The target, a secretin/TonB short N-terminal domain-containing protein from Gammaproteobacteria, has this sequence: MWKLVFSAVLSSSLLLNGCAPSQTSSIPDLGGNCDKIASYNIDFKRFDEVAQQLVHATGCMIETDLSKYGHIQPHRIRGTMSIRQALRIAIQGTPLKIIHEEKNKITIGQQ

The starting design is a 68-residue minibinder: MSIIERLYEEDKEFFEKFPEEERLRYFLHYAMAYLYVNGRKGKLTEEEKEEAKRLFEENAGLSYFRLV

Folding the sequences together gives this model.
């Protein structure tokens, strides 16, 4: 019910609680399922779990080789953000890269 | 009913929100990821494992699911 007040809920326990999360308005938005905002509060132990969960949550298609990359431990994802941003965080410090991006599909691999 | 059919039917409303031309591709991405993760965790029956193997083999030409 308090969607307008929700802007104040971005409580990464920082100073932004009282302000609208204006970073969402400046993030590139391709207008698709990969740009939907969701809340993450789960430590994924393996990248294959990230891929499975994000498709189920939003319909953002994640194209990757799970037999090759599924074991990689992703960076922790916590907070409210787009799937596109969540994937960028998840691959930090790993060998994985975003190879191609579409509004409803993100391709992840090496190089 | 096969596990693949069950996966679709259990979330039919979700998949039918996608454009009809892309619906199968979205479902295949979901199903293969689901079956891979749950197969690894030992949560599939032997029959479901055989169905998953056939699905992966039939789609081995798709770059995102080459599981060799």
């Amino acid at each position: 019910m308090w969607k307008l007040v929700f802007s104040a809920v971005l409580s990464s326990s920082l100073l932004l609680n009282g302000c609208a999360p204006s970073q969402t308005s400046s993030i590139p938005d391709l207008g698709g399922n990969c740009d939907k905002i969701a809340s993450y509060n789960i430590d994924f132990k393996r990248f294959d779990e990230v891929a499975q969960q994000l498709v189920h949550a939003t319909g953002c298609m994640i194209e990757t080789d799970l037999s090759k990359y599924g074991h990689i431990q992703p960076h922790r994802i916590r907070g409210t953000m787009s799937i596109r941003q969540a994937l960028r965080i998840a691959i930090q410090g790993t060998p994985l890269k975003i190879i191609h991006e579409e509004k409803n599909k993100i391709t992840i691999g090496q190089q | 009913m096969s596990i693949i059919e069950r996966l679709y039917e259990e979330d039919k409303e979700f998949f039918e929100k996608f454009p009809e031309e892309e619906r199968l591709r979205y479902f295949l991405h979901y199903a293969m990821a689901y079956l891979y993760v749950n197969g690894r965790k030992g949560k599939l029956t032997e029959e479901e494992k055989e169905e998953a193997k056939r699905l992966f083999e039939e789609n081995a030409g798709l770059s995102y699911f080459r599981l060799v």

The site on the target includes helical residues D48, E49, Q52, V55, L66 and S67, a strand running from M61 to E63, and loop residues such as R46, H56 to C60, T64 and D65. All structures here are computed models of target and binder together, and all outcomes are predictions, not measurements.

What does F14V/A33V/V37R, spanning the binder's first and second helices, do to the starting design? It is predicted to impair binding. Neither design docks in a reliable way, so no contact can explain the difference.

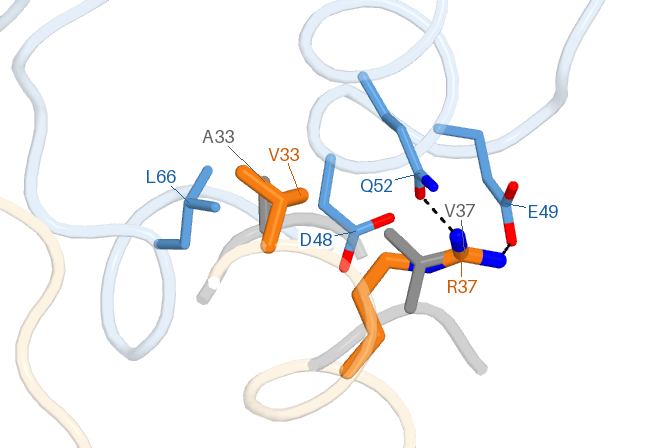
Binder edits V37R and A33V with target D48, E49, Q52 and L66, showing old side chains in gray, new ones in orange and target residues in blue. Each close-up shows one of several predicted models, with close polar atoms joined by dashes; the text goes by what most predictions agree on, which may be fewer bonds.

How does D11S/H29I/F65S fare, with an edit in each of those helices and one in the C-terminal loop? The mutant scores below the starting design. It removes a charge and two rings, but its placement remains uncertain and the cause is unclear.

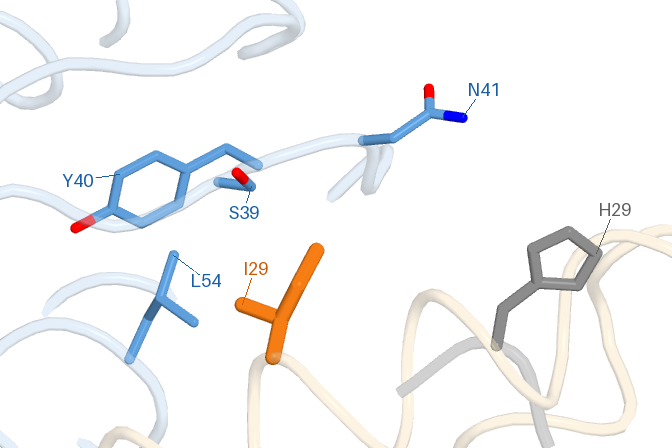
Binder edit H29I with target S39, Y40, N41 and L54, the old binder laid onto the new pose.

What follows from R40D, a charge reversal in the second helix? The edit is expected to reduce affinity. With no dependable pose to interpret, the starting design is kept.

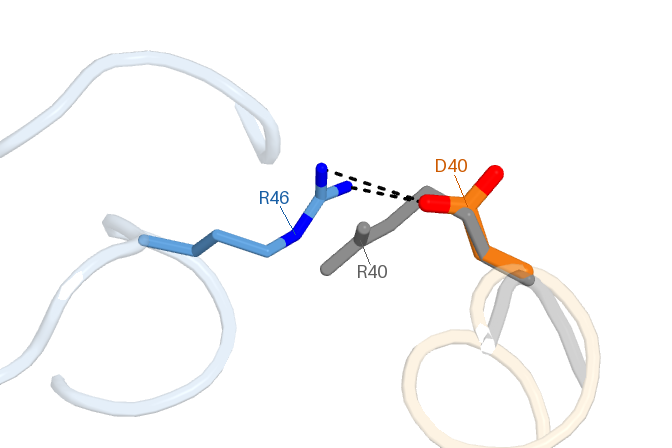
Binder edit R40D with target R46, the old binder laid onto the new pose.

What about Y26N/H29N/Y64G, two edits in the second helix and one in the C-terminal loop? This mutant is predicted to improve binding greatly and becomes the best design so far. A well-defined pose appears. Binder N26 rests against target G59, binder N29 lies on target M61 and hydrogen-bonds to the backbone of I62, and binder G64 grazes target E63. Small side chains may let the binder approach the target's strand, where an amide can pair with exposed backbone. All three edits are carried forward, though their separate effects are unknown.

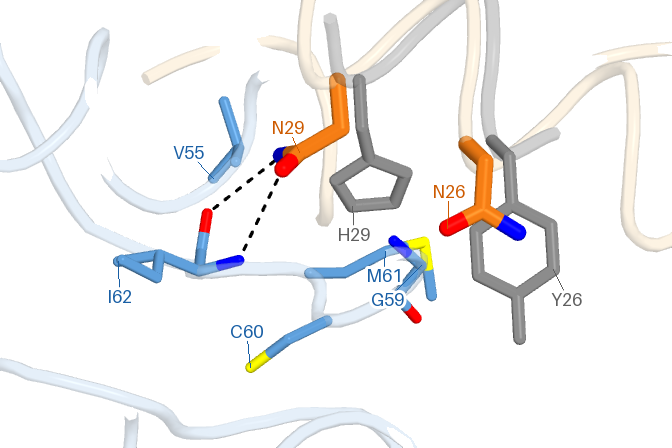
Binder edits Y26N and H29N with target V55, G59, C60, M61 and I62, the old binder laid onto the new pose.

How does R25K/N29P/Y30F, all in the second helix, compare with that design? It ranks far lower, and the pose becomes unreliable. Binder R25 and N29 had covered target M61, and binder Y30 had leaned on target V55 and H56. Proline is a plausible culprit, since it disrupts helices and lacks the amide that could reach target I62, but it is not tested alone.

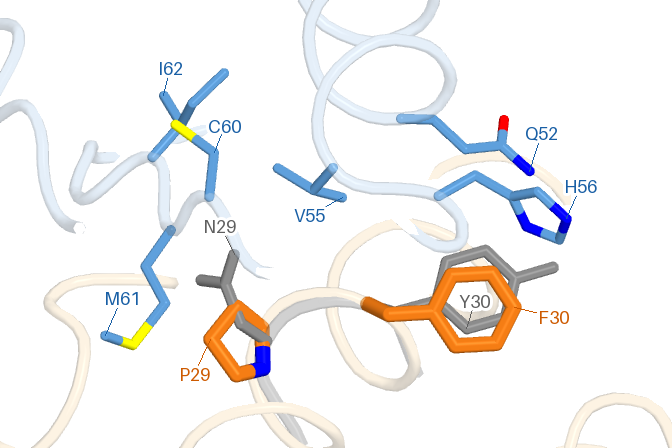
Binder edits N29P and Y30F with target Q52, V55, H56, C60, M61 and I62.

What happens with D11E/N38A/K41Q? The mutant is predicted to destabilize the complex severely, leaving no clear pose. Before the edits, binder D11 hydrogen-bonds to target H56, binder N38 brushes target Q52, and binder K41 forms a salt bridge with target E49. A longer acid may overshoot the histidine, and neutral glutamine cannot form a salt bridge, so either edit could contribute.

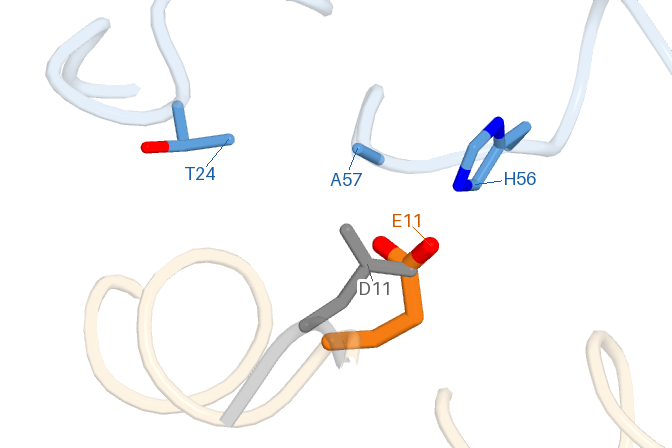
Binder edit D11E with target T24, H56 and A57, the mutant laid onto the earlier design's pose.

What is the effect of F18L, in the loop between the first two helices? It is expected to enhance affinity, and it joins the best design so far. Binder F18 had touched target G59, whereas leucine makes no lasting contact with the target. Meanwhile, binder N26 gains a hydrogen bond to the backbone of that same glycine. The smaller residue may leave room for the asparagine to settle.

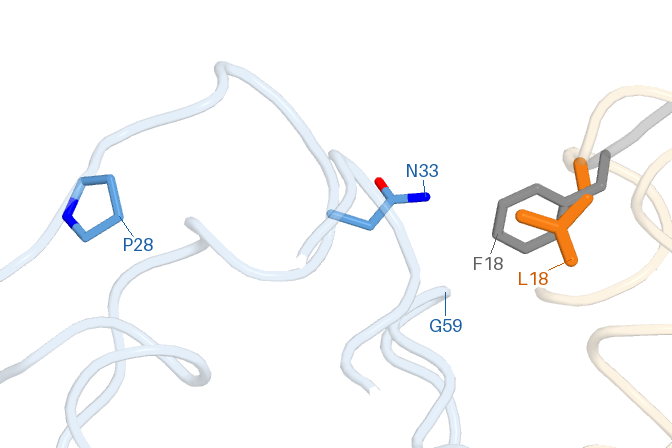
Binder edit F18L with target P28, N33 and G59.

Where does R25K/N26D/F65H stand against the design carrying L18? It scores about the same and is not adopted. Binder K25 only skims target M61. Binder D26 still touches target G59 but loses the hydrogen bond and the contact with M61, while binder H65 gives up phenylalanine's packing against target T64 and L66. These contacts appear dispensable, at least in this combination.

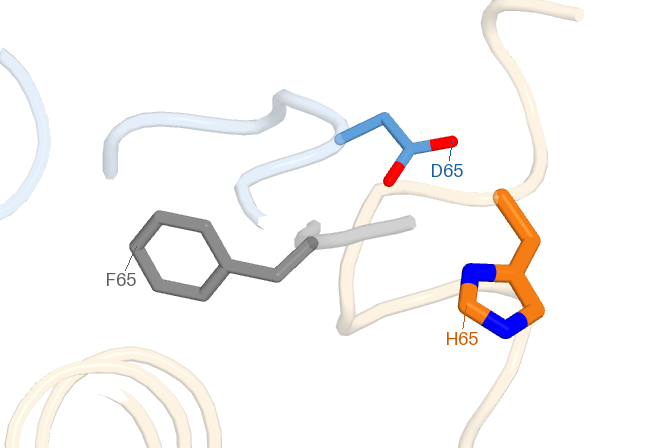
Binder edit F65H with target D65, the old binder laid onto the new pose.

And R25K/Y30R/F65Y? This combination is predicted to impair binding sharply. Binder K25 again skims target M61. Binder R30 and Y65 keep their predecessors' packing and add hydrogen bonds to the backbones of target H56 and I62, respectively. However, binder D11 loses its bond to target H56, and binder F14 leaves target A57 and T58. The new bonds may come at the price of displacing the first helix.

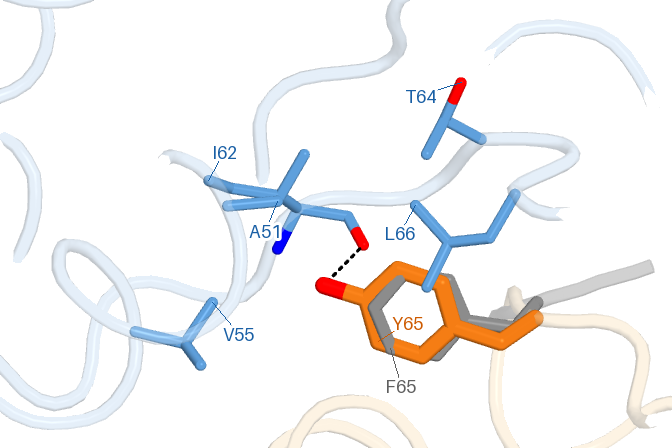
Binder edit F65Y with target A51, V55, I62, T64 and L66.

What does Y30F/F65Y/R66F do? It scores far below the best design so far. Binder F30 keeps target H56 but loses V55. The contacts at binder positions 65 and 66 are preserved, and binder E22 gains a hydrogen bond to target N104. Such modest changes hardly explain the drop. This mutant and the previous one both replace Y30 and introduce Y65, so either could be responsible.

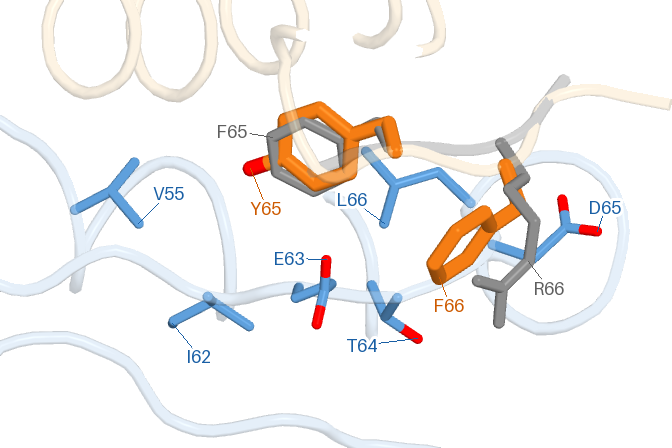
Binder edits R66F and F65Y with target V55, I62, E63, T64, D65 and L66.

How does the complex respond to D11E/R40F/L67I? Predicted affinity falls steeply, and the pose is no longer trustworthy. Binder R40 had formed salt bridges with target D48 and E49, despite lying against the like-charged R46. Phenylalanine cannot pair with those acids. Binder L67 had only grazed the target, but D11E again alters the partner of target H56, so the arginine's share is uncertain.

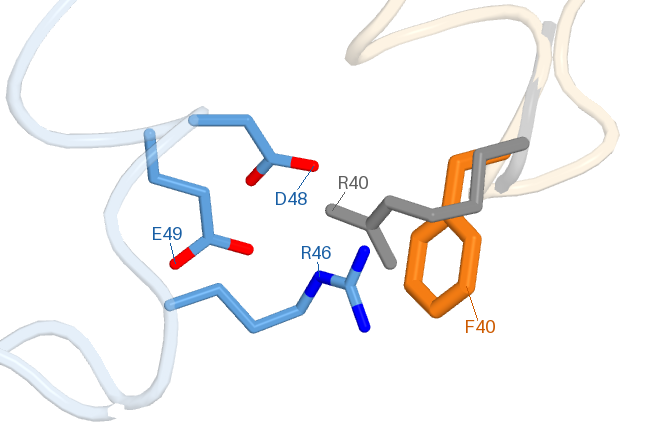
Binder edit R40F with target R46, D48 and E49, the mutant laid onto the earlier design's pose.

What comes of F14I alone, in the first helix? It is predicted to destabilize the complex greatly. Binder F14 spans target A57 and T58, whereas isoleucine reaches only A57, and a new hydrogen bond from binder E22 to target N104 does not compensate. Both side chains are hydrophobic, so the ring's reach and flat shape probably matter.

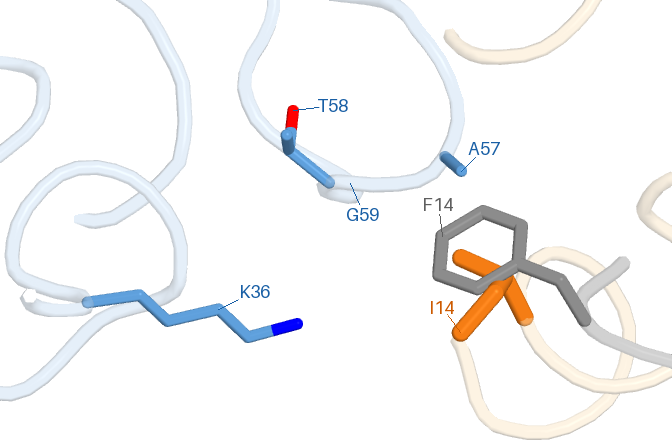
Binder edit F14I with target K36, A57, T58 and G59.

What if R25G removes a side chain from the second helix? The mutant ranks level with the best design so far and is not kept. Packing against target M61 dwindles, and binder N26 loses its hydrogen bond to target G59. Neither seems essential, which casts doubt on that bond as the whole explanation for the gain from F18L.

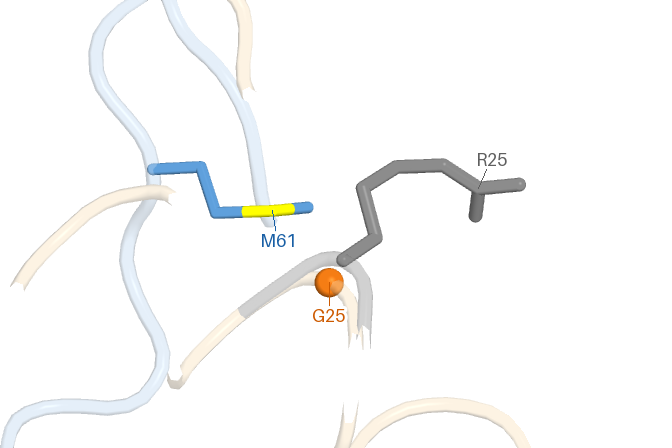
Binder edit R25G with target M61.

How does N26L/A33L/G64F perform, with three hydrophobic replacements? It is expected to reduce affinity markedly. Binder L33 extends from target Q52 to A51, V55 and L66. Binder L26 keeps its packing but loses the hydrogen bond to target G59, and binder F64 meets target E63 while losing the backbone bond to T64. Elsewhere, binder F14 leaves target A57 and T58, binder F65 leaves target T64, and binder R25 nears the like-charged target K105. The added bulk may shift the whole binder.

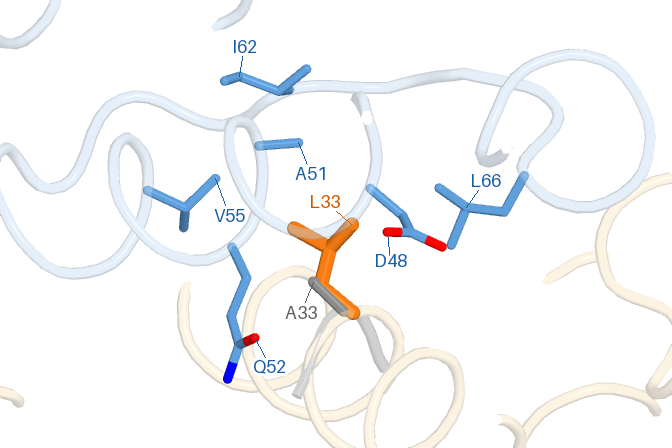
Binder edit A33L with target D48, A51, Q52, V55, I62 and L66.

What does A33F do on its own? Predicted binding is essentially unchanged, so alanine stays. The ring spreads from target Q52 across A51, V55, I62, T64 and L66, and binder M32 also reaches L66. In exchange, binder F65 loses target T64 and L66, and binder G64 loses its backbone bond to T64. The two phenylalanines seem to compete for one patch. Bulk at position 33 is thus tolerable and need not explain the previous result.

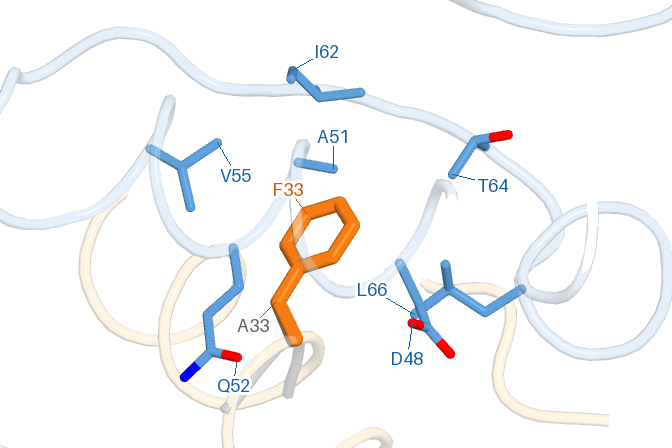
Binder edit A33F with target D48, A51, Q52, V55, I62, T64 and L66.

How does F65M, in the C-terminal loop, rank? It comes out about even and is not adopted. Methionine keeps the contact with target L66 but not T64, suggesting that this position can do without a ring.

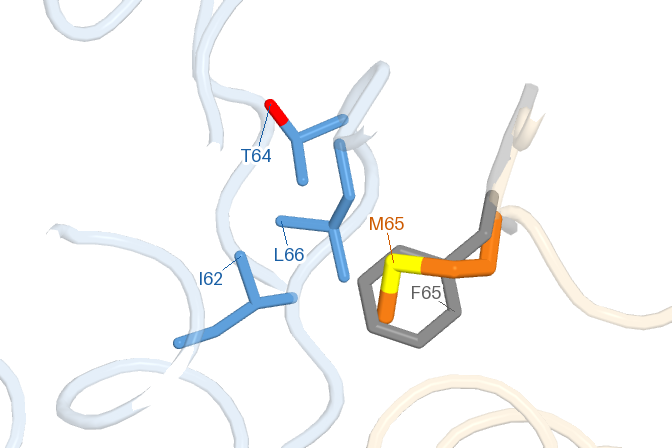
Binder edit F65M with target I62, T64 and L66.

What about R66H, next door? No clear change in affinity is predicted, and arginine is retained. Histidine keeps the contact with target D65 and the backbone bond to T64, and adds a contact with E63 and a backbone bond to L66. Binder L67 also settles against target L66. Backbone pairing with T64 survives with arginine, histidine or phenylalanine here, but the extra contacts bring no evident benefit.

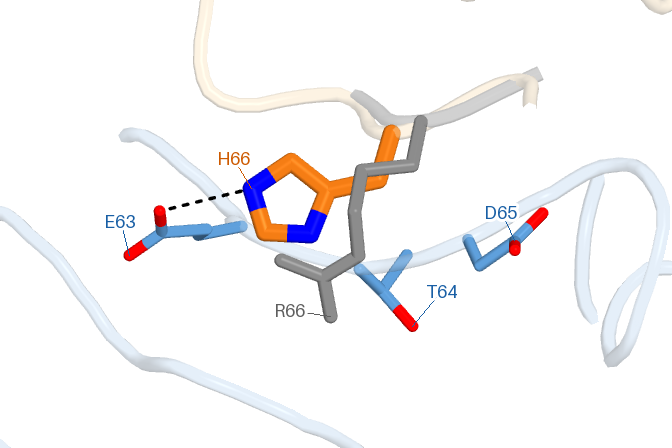
Binder edit R66H with target E63, T64 and D65.

Where does F65I land? It scores on a par with the best design so far, which stays in place. Like methionine, isoleucine touches target L66 and lets go of T64. The same replacement is costly at binder position 14, so tolerance depends on the surface beneath the residue.

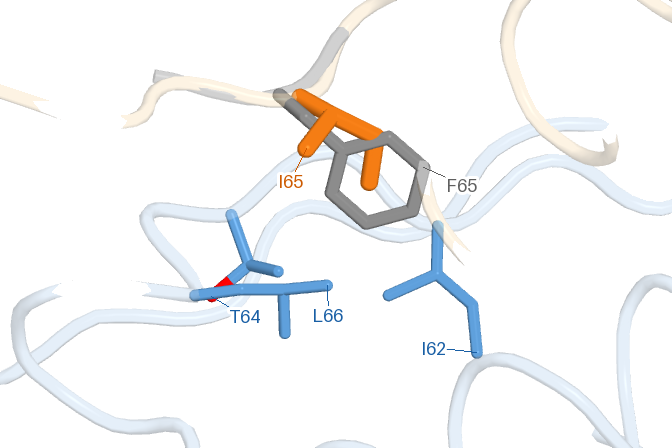
Binder edit F65I with target I62, T64 and L66.

What is the result of Y34V/Y36T/V37H, in the second helix? The mutant ranks much lower and has no dependable pose. Binder Y34 had only brushed target Q52, but binder Y36 had covered target D48, L66 and S67 and hydrogen-bonded to the backbone of L66. Binder V37 had nestled against target D48, E49 and Q52. Threonine is probably too short to replace tyrosine, and histidine may crowd valine's spot, though neither effect is isolated.

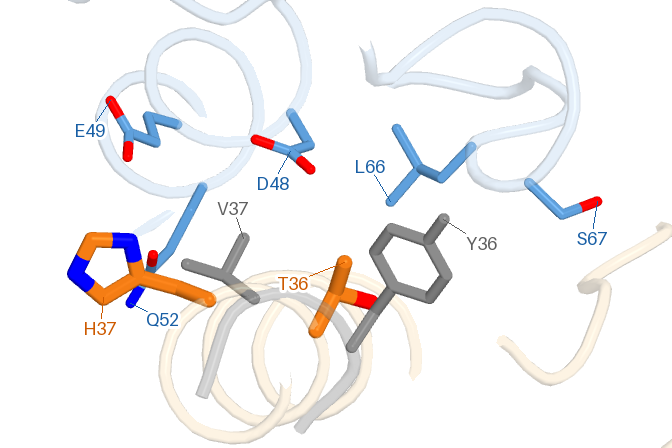
Binder edits V37H and Y36T with target D48, E49, Q52, L66 and S67, the mutant laid onto the earlier design's pose.

The best design overall carries F18L/Y26N/H29N/Y64G, has a confidently modeled interface and ranks far above the start: MSIIERLYEEDKEFFEKLPEEERLRNFLNYAMAYLYVNGRKGKLTEEEKEEAKRLFEENAGLSGFRLV

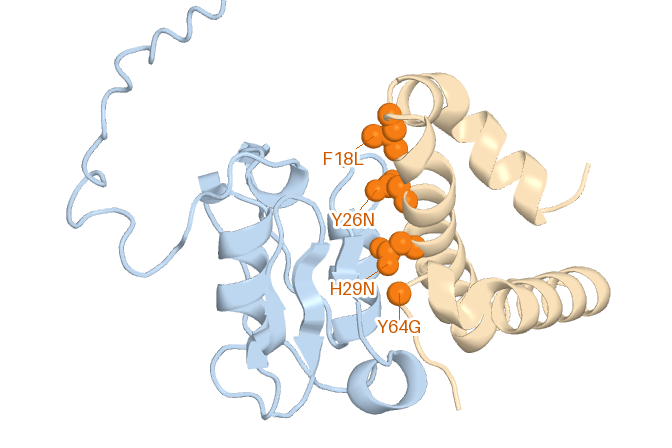
The whole final complex, with the target in pale blue, the binder in pale orange and side chains that differ from the start as orange spheres.

The predictions favor a binder that lays its second helix across the site, flanked by the first helix and a C-terminal loop that pairs with the backbone of target T64. Single edits support phenylalanine at binder position 14, over target A57 and T58, and leucine at 18. Small residues at binder positions 26, 29 and 64 are favored as a set, with N29 bonding to the backbone of target I62.

Combined edits suggest, less firmly, keeping binder D11 for target H56, binder Y30 over target V55 and H56, binder Y36 and V37 around target D48, and positive charges at binder positions 40 and 41 for target D48 and E49. Binder positions 25, 33 and 66 have latitude, and 65 accepts phenylalanine, methionine or isoleucine, though tyrosine there is suspect. The predictions argue against proline within the second helix and against added contacts that pull binder F14 off the target's loop.